# Recognizing a helix and a strand edge on a receiver domain

This site on a response regulator receiver from Bacteroidota posed a mixed chemical problem. A helix presented greasy side chains among glutamates, beside a short, lysine-bearing strand. A nanobody had to cover the nonpolar surface without stranding the neighboring charges.

Target: MRNLKNLLVDDDEISLMLSEMMFEKDSFFEEPKKFLDGTYALEYLKQDYSDDKTYAIILDINMPLMNGWEFLESIEPFVSAQNTYVFMLSSSSDQSDIEKSNTIDLVKGYFTKPLQTEHLNKIQELINK

Starting nanobody: QVQLVESGGGLVQAGGSLRLSCAASGITISKYAMGWYRQAPGKERELVAGISRSGSQTYYADSVKGRFTISRDNAKNTVYLQMNSLKPEDTAVYYCAAHAVIGGRLRYWGQGTQVTVSS

A model of the two together, with the target as the first chain:
Amino acid sequence: MRNLKNLLVDDDEISLMLSEMMFEKDSFFEEPKKFLDGTYALEYLKQDYSDDKTYAIILDINMPLMNGWEFLESIEPFVSAQNTYVFMLSSSSDQSDIEKSNTIDLVKGYFTKPLQTEHLNKIQELINK
Amino acid sequence: QVQLVESGGGLVQAGGSLRLSCAASGITISKYAMGWYRQAPGKERELVAGISRSGSQTYYADSVKGRFTISRDNAKNTVYLQMNSLKPEDTAVYYCAAHAVIGGRLRYWGQGTQVTVSS
Repeated sequence: MRNLKNLLVDDDEISLMLSEMMFEKDSFFEEPKKFLDGTYALEYLKQDYSDDKTYAIILDINMPLMNGWEFLESIEPFVSAQNTYVFMLSSSSDQSDIEKSNTIDLVKGYFTKPLQTEHLNKIQELINK
Repeated sequence: QVQLVESGGGLVQAGGSLRLSCAASGITISKYAMGWYRQAPGKERELVAGISRSGSQTYYADSVKGRFTISRDNAKNTVYLQMNSLKPEDTAVYYCAAHAVIGGRLRYWGQGTQVTVSS
């Protein structure tokens, strides 16, 4: 039994649908949990987080109320970079956002929308390392 | 009991048009993002078009952009796929699906309607 938790955090319903479809095609990944709002994803992690689980979080940057960066700041005090893998998912390849993501230990990658098979392969490689 | 019932499929000549309908009962589709999928023999099922709960966001596979249009009528509990400029490559069984927008996946599927495009 694999103890991997997949979270999709994005305010775009179609982006969530597309990302879920990519996970569905891949036998390594279990069904992801979808959140339209960073605050709900934060509340879920506060209740579910455990050091014996592994978390893969696909995180949109531009969200209302709590953007992706604010979400990262909010989880950093209680999650470990050793079992928590955040992958930023953005509609564009903004170099300043890429550089910012490289300074954050929790962030293991930066992907341009839409989520693709190549991205899932990268996630699997990092988690299985 | 939830049912999604597709209709409007059939045999059509290349370059022709068809309009698919998906009538739902047992759920209120205004609470779901809706998708049209297709599956040709020997191929995996693919998402062809998607539409958000309000209809403000849409998606089309590259192979159908500019030819297919997804729409919804929440008052009639129905979603549509207008298919124009049909090609033999569009031949497949077309499925309607309702996607839960939050939480884990909750999806309802229709039984499918055959579309055959002859050259």

All structures were computed, and every verdict on binding came from a prediction rather than a measurement. Numbering runs sequentially along each chain, not by an antibody scheme. Each step altered the nanobody and was compared with the baseline, the best design up to that point.

## The helical face

The first step, S52R in CDR2, was predicted to be very harmful. Ser52 had rested against the target's Glu13, but with arginine no reliable complex emerged. Although the charge looked complementary, the binder's Arg53 already paired with that glutamate, and another long cation may have found no room.

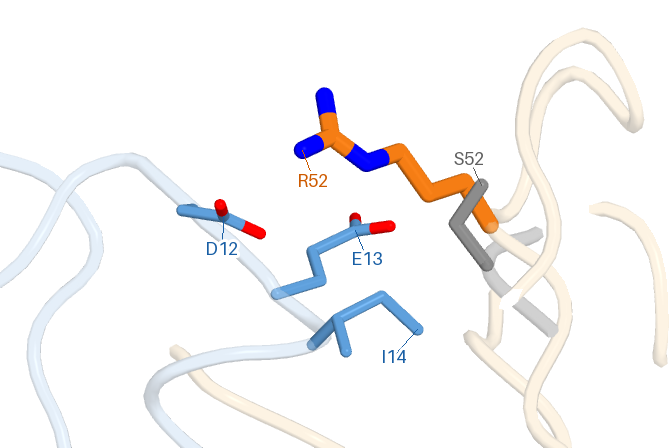
S52R beside target Asp12, Glu13 and Ile14, with the old side chain gray, the new one orange and target residues blue. Dashes in these pictures mark polar contacts in a single prediction; the discussion ignores those that don't recur across predictions.

A33Y, in CDR1, also underperformed badly in silico. The alanine had only grazed target Glu13 and Met17, and the tyrosine variant could not be placed with confidence. Such light contact may have marked a gap too narrow for a ring.

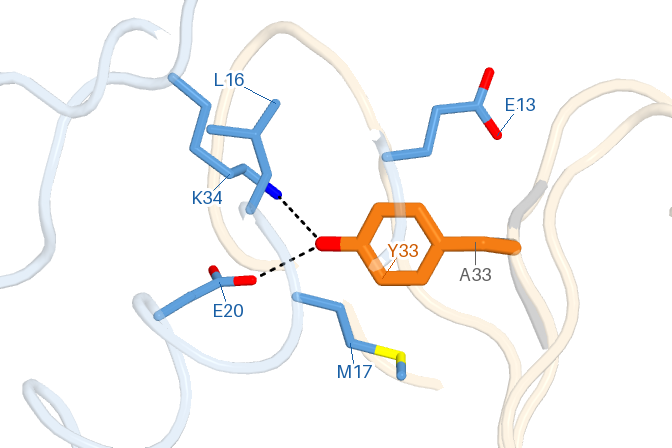
A33Y near target Glu13, Leu16, Met17 and Glu20.

With H99R in CDR3, predicted affinity was essentially unchanged. Arginine kept the histidine's contact with target Met17 and added salt bridges to Glu20 and Glu24, while the binder's Arg105 lost its packing against Glu20. Since the binder's Arg105 and Arg107 already engaged Glu24, the extra charge was perhaps redundant. His99 stayed.

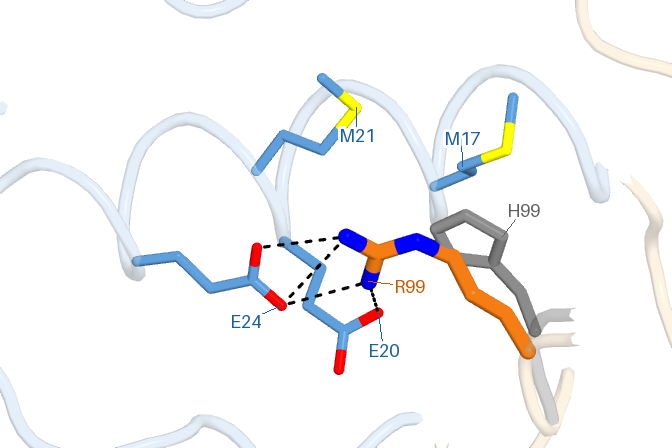
H99R with target Met17, Glu20, Met21 and Glu24.

G50F, in CDR2, gave a better predicted binder. Glycine had scarcely reached target Ile14, whereas phenylalanine lay against Met17 and Met21. Covering these flexible, nonpolar side chains apparently outweighed the loss of a hydrogen bond from the binder's Gln57 to the Glu13 backbone. This design became the baseline.

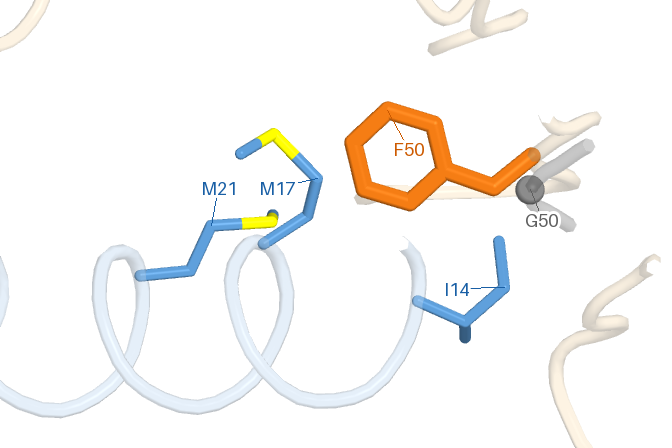
G50F facing target Ile14, Met17 and Met21.

## CDR3 along the strand edge

The next step combined T58I in CDR2 with G103M and G104A in CDR3, and predicted affinity was lower. Position 58 remained marginal to target Ile14. Met103 kept the main-chain hydrogen bond to target Lys34 and reached Phe35 and Tyr44, while Ala104 brushed only Lys34, where glycine had skimmed a wider patch. The binder's Gln57 regained its hydrogen bond. These contacts did not explain the decline, though losing adjacent glycines may have strained the loop.

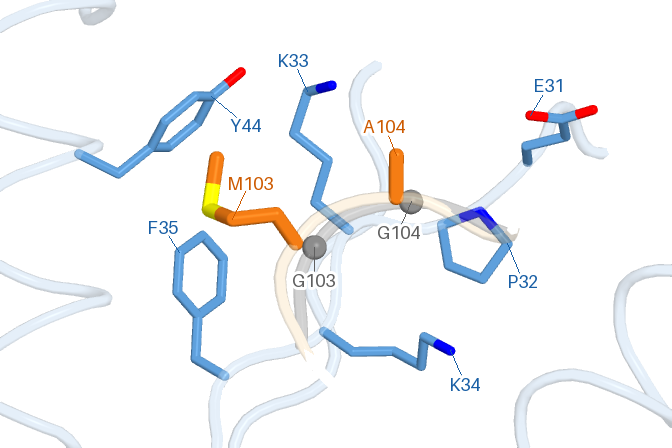
G103M and G104A near target Glu31 through Phe35 and Tyr44.

R53N, V101R and I102Y together were predicted to be severely harmful, and left no dependable pose. Arg53 had formed a salt bridge with target Glu13, Val101 had touched Glu13 and Leu36, and Ile102 had leaned on Leu36. Removing the ion pair or crowding the leucine could each have been responsible.

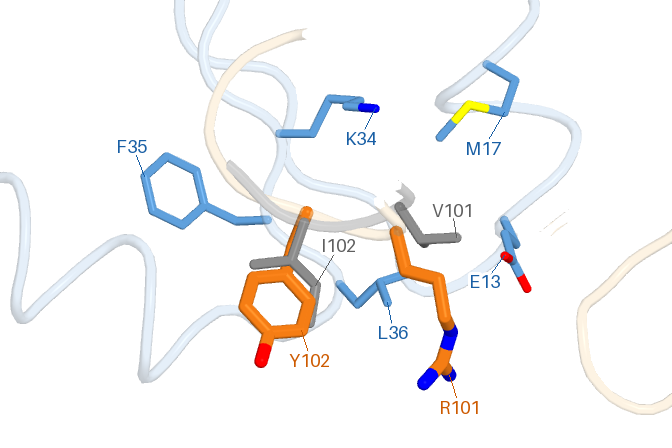
V101R and I102Y near target Glu13, Lys34 and Leu36.

G104Y alone outperformed the baseline in silico and replaced it. Where glycine had made only glancing contact, tyrosine settled against target Glu31, Pro32 and Lys33 and formed a backbone hydrogen bond with Lys34. The binder's Gly103 gained a hydrogen bond to Lys34 as Ala100 lost one. A broad ring plausibly suited the proline and the aliphatic stems of its charged neighbors.

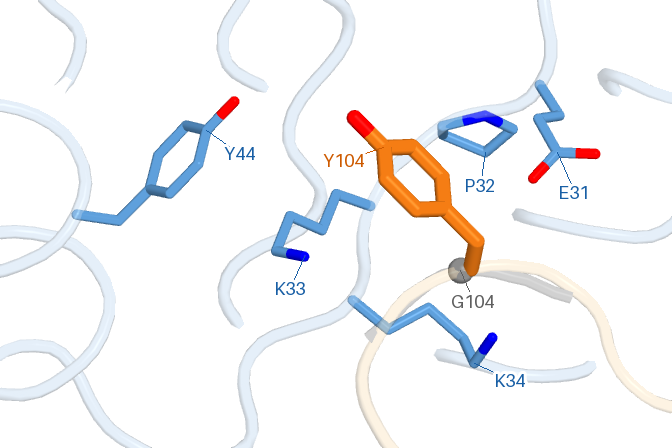
G104Y with target Glu31, Pro32, Lys33 and Lys34.

Combining V101K, I102W and Y104W produced a far poorer predicted binder. The original residues had contacted target Glu13, Leu36 and the Glu31–Lys34 stretch, respectively, but the variant had no credible placement. Added charge or bulk might have disrupted the loop's fit; this step could not distinguish them.

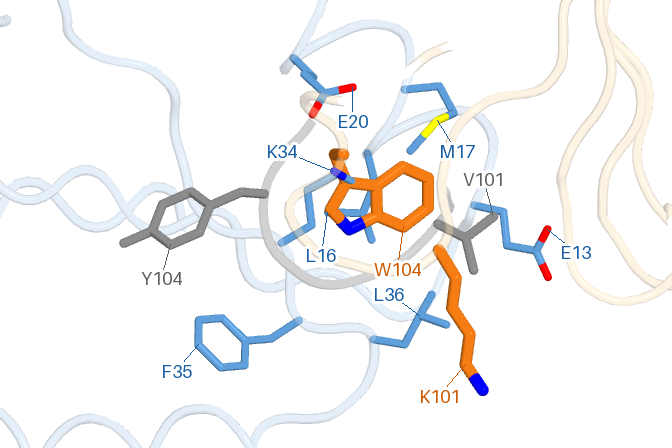
Y104W and V101K overlaid on the baseline's pose, near target Glu13, Met17, Lys34 and Leu36.

## Between helix and strand

Predicted affinity fell steeply with A33G, S52F and V101R. All three original side chains had lain near target Glu13, Ala33 only lightly, and the new complex could not be modelled with confidence. Phenylalanine may have crowded position 52, as suspected for arginine. A long cation at 101 had again accompanied a collapse, though never as the sole replacement.

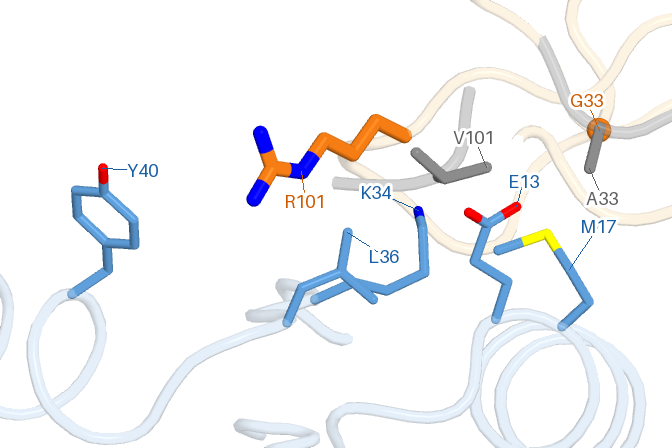
V101R and A33G overlaid on the baseline's pose, near target Glu13, Met17, Lys34 and Leu36.

Y104W on its own was predicted to be harmless but brought no gain, so tyrosine remained. Tryptophan covered the same target residues, Glu31 through Lys33, and kept the hydrogen bond to Lys34. Elsewhere, the binder's Phe50 shifted from Ile14 toward Leu18 and Met21. Either ring evidently fitted, which pointed to V101K, I102W or their combination with it as the earlier difficulty.

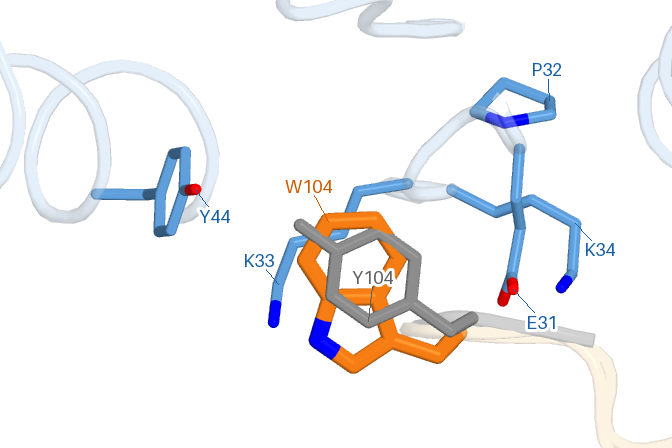
Y104W beside target Glu31, Pro32, Lys33 and Lys34.

V101I performed about as well as the baseline in silico and was not retained. Valine had contacted target Glu13 in this baseline, and isoleucine also reached Met17 and Leu36, with the binder's Phe50 shifting as before. The position seemed to accommodate an extra carbon without rewarding it.

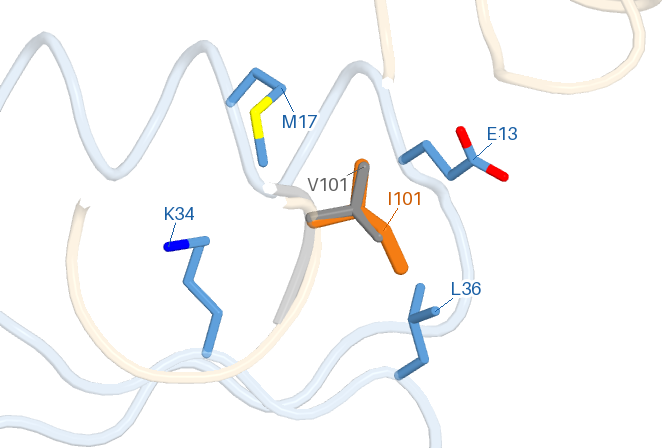
V101I among target Glu13, Met17, Lys34 and Leu36.

## CDR2 and the neighboring loops

The step joining F50Y, Q57N and Y104R underperformed heavily in silico, yielding no trustworthy pose. Phe50 had covered target Ile14 and Met17, Gln57 had touched Ile14 and bonded to the Glu13 backbone, and Tyr104 had lain along Glu31–Lys33. A hydroxyl in the greasy patch, a shortened amide and a cation beside target lysines were all possible liabilities, but none was isolated.

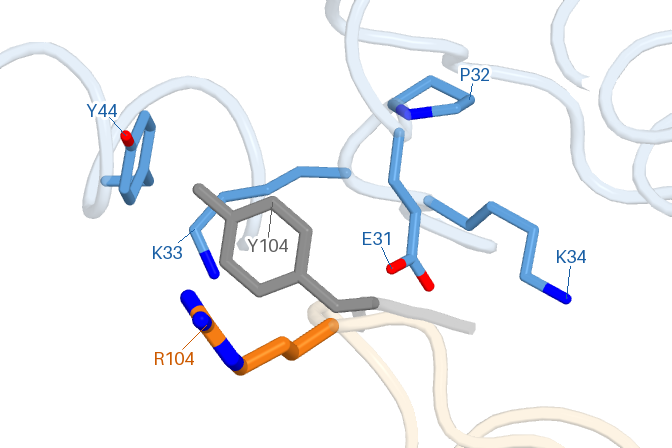
Y104R near target Glu31, Pro32, Lys33 and Lys34.

K31S, F50L and I102T were jointly predicted to be helpful, and all three entered the baseline. Position 31, in CDR1, made no lasting target contact before or after. Leu50 met target Ile14, Leu18 and Met21, where phenylalanine had met Ile14 and Met17, and the binder's Ala33 now pressed against Met17. Thr102 preserved the contact with Leu36, while Gln57 lost its packing against Ile14. Leucine may have nested better against the helix, but the credit belonged to the set.

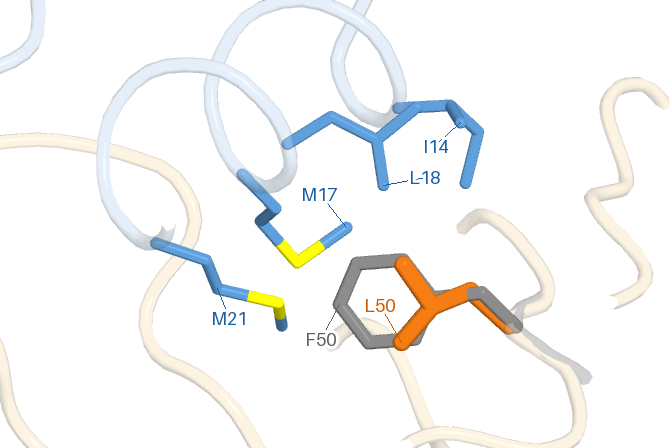
F50L facing target Ile14, Met17, Leu18 and Met21.

V101T left predicted affinity about level and was not adopted. Threonine, similar to valine in shape, kept the contact with target Glu13 but lost Leu36. As with isoleucine, a compact branched side chain appeared sufficient.

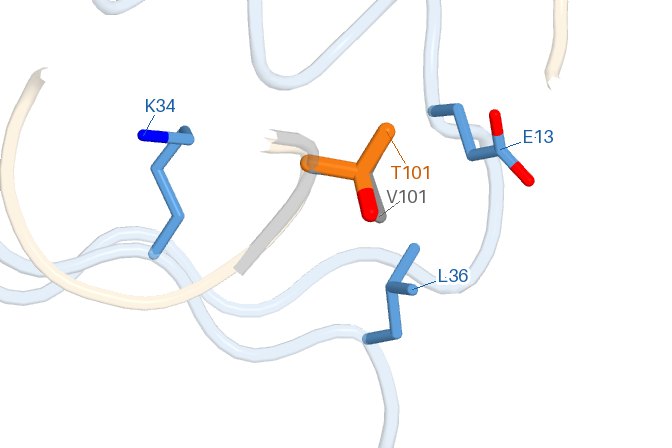
V101T near target Glu13, Lys34 and Leu36.

S52N was likewise predicted to be neutral, and serine stayed. Asparagine touched target Ile14 as well as Glu13, while the binder's Gln57 lost its hydrogen bond to the Glu13 backbone. A modest polar group thus fitted where arginine had not been tolerated.

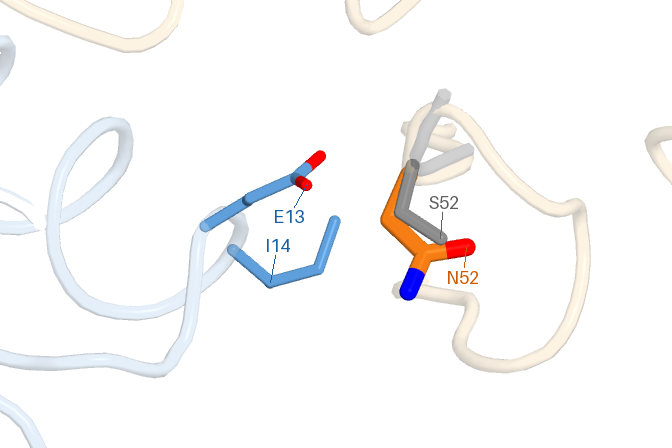
S52N beside target Glu13 and Ile14.

## The whole interface

The best design carried K31S, G50L, I102T and G104Y. It was a far better predicted binder than the starting nanobody, with a confidently modelled interface.

Final nanobody: QVQLVESGGGLVQAGGSLRLSCAASGITISSYAMGWYRQAPGKERELVALISRSGSQTYYADSVKGRFTISRDNAKNTVYLQMNSLKPEDTAVYYCAAHAVTGYRLRYWGQGTQVTVSS

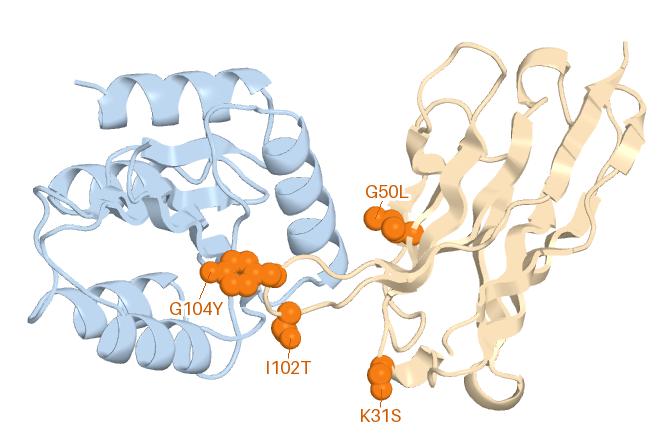
The final complex, with the target pale blue, the binder pale orange and side chains that differ from the start as orange spheres.

The predictions favored nonpolar cover for the target's Ile14, Met17, Leu18 and Met21, with leucine or phenylalanine at binder position 50, supported by Ala33, Leu47, Tyr59 and His99. Along the strand edge, they favored tyrosine or tryptophan at binder position 104, with Gly103 hydrogen-bonded to target Lys34. The binder's Arg53 paired with target Glu13, and its Arg105 and Arg107 served Glu20 and Glu24; a further arginine at 99 added no predicted benefit.

Elsewhere the models preferred compact side chains on the binder: serine or asparagine at 52, valine, isoleucine or threonine at 101, and threonine or isoleucine at 102. Arginine at 52 and tyrosine at 33 were the clearest things to avoid. Long cations at 101 and aromatic rings at 102 were also suspect, although they appeared only in combination with other replacements.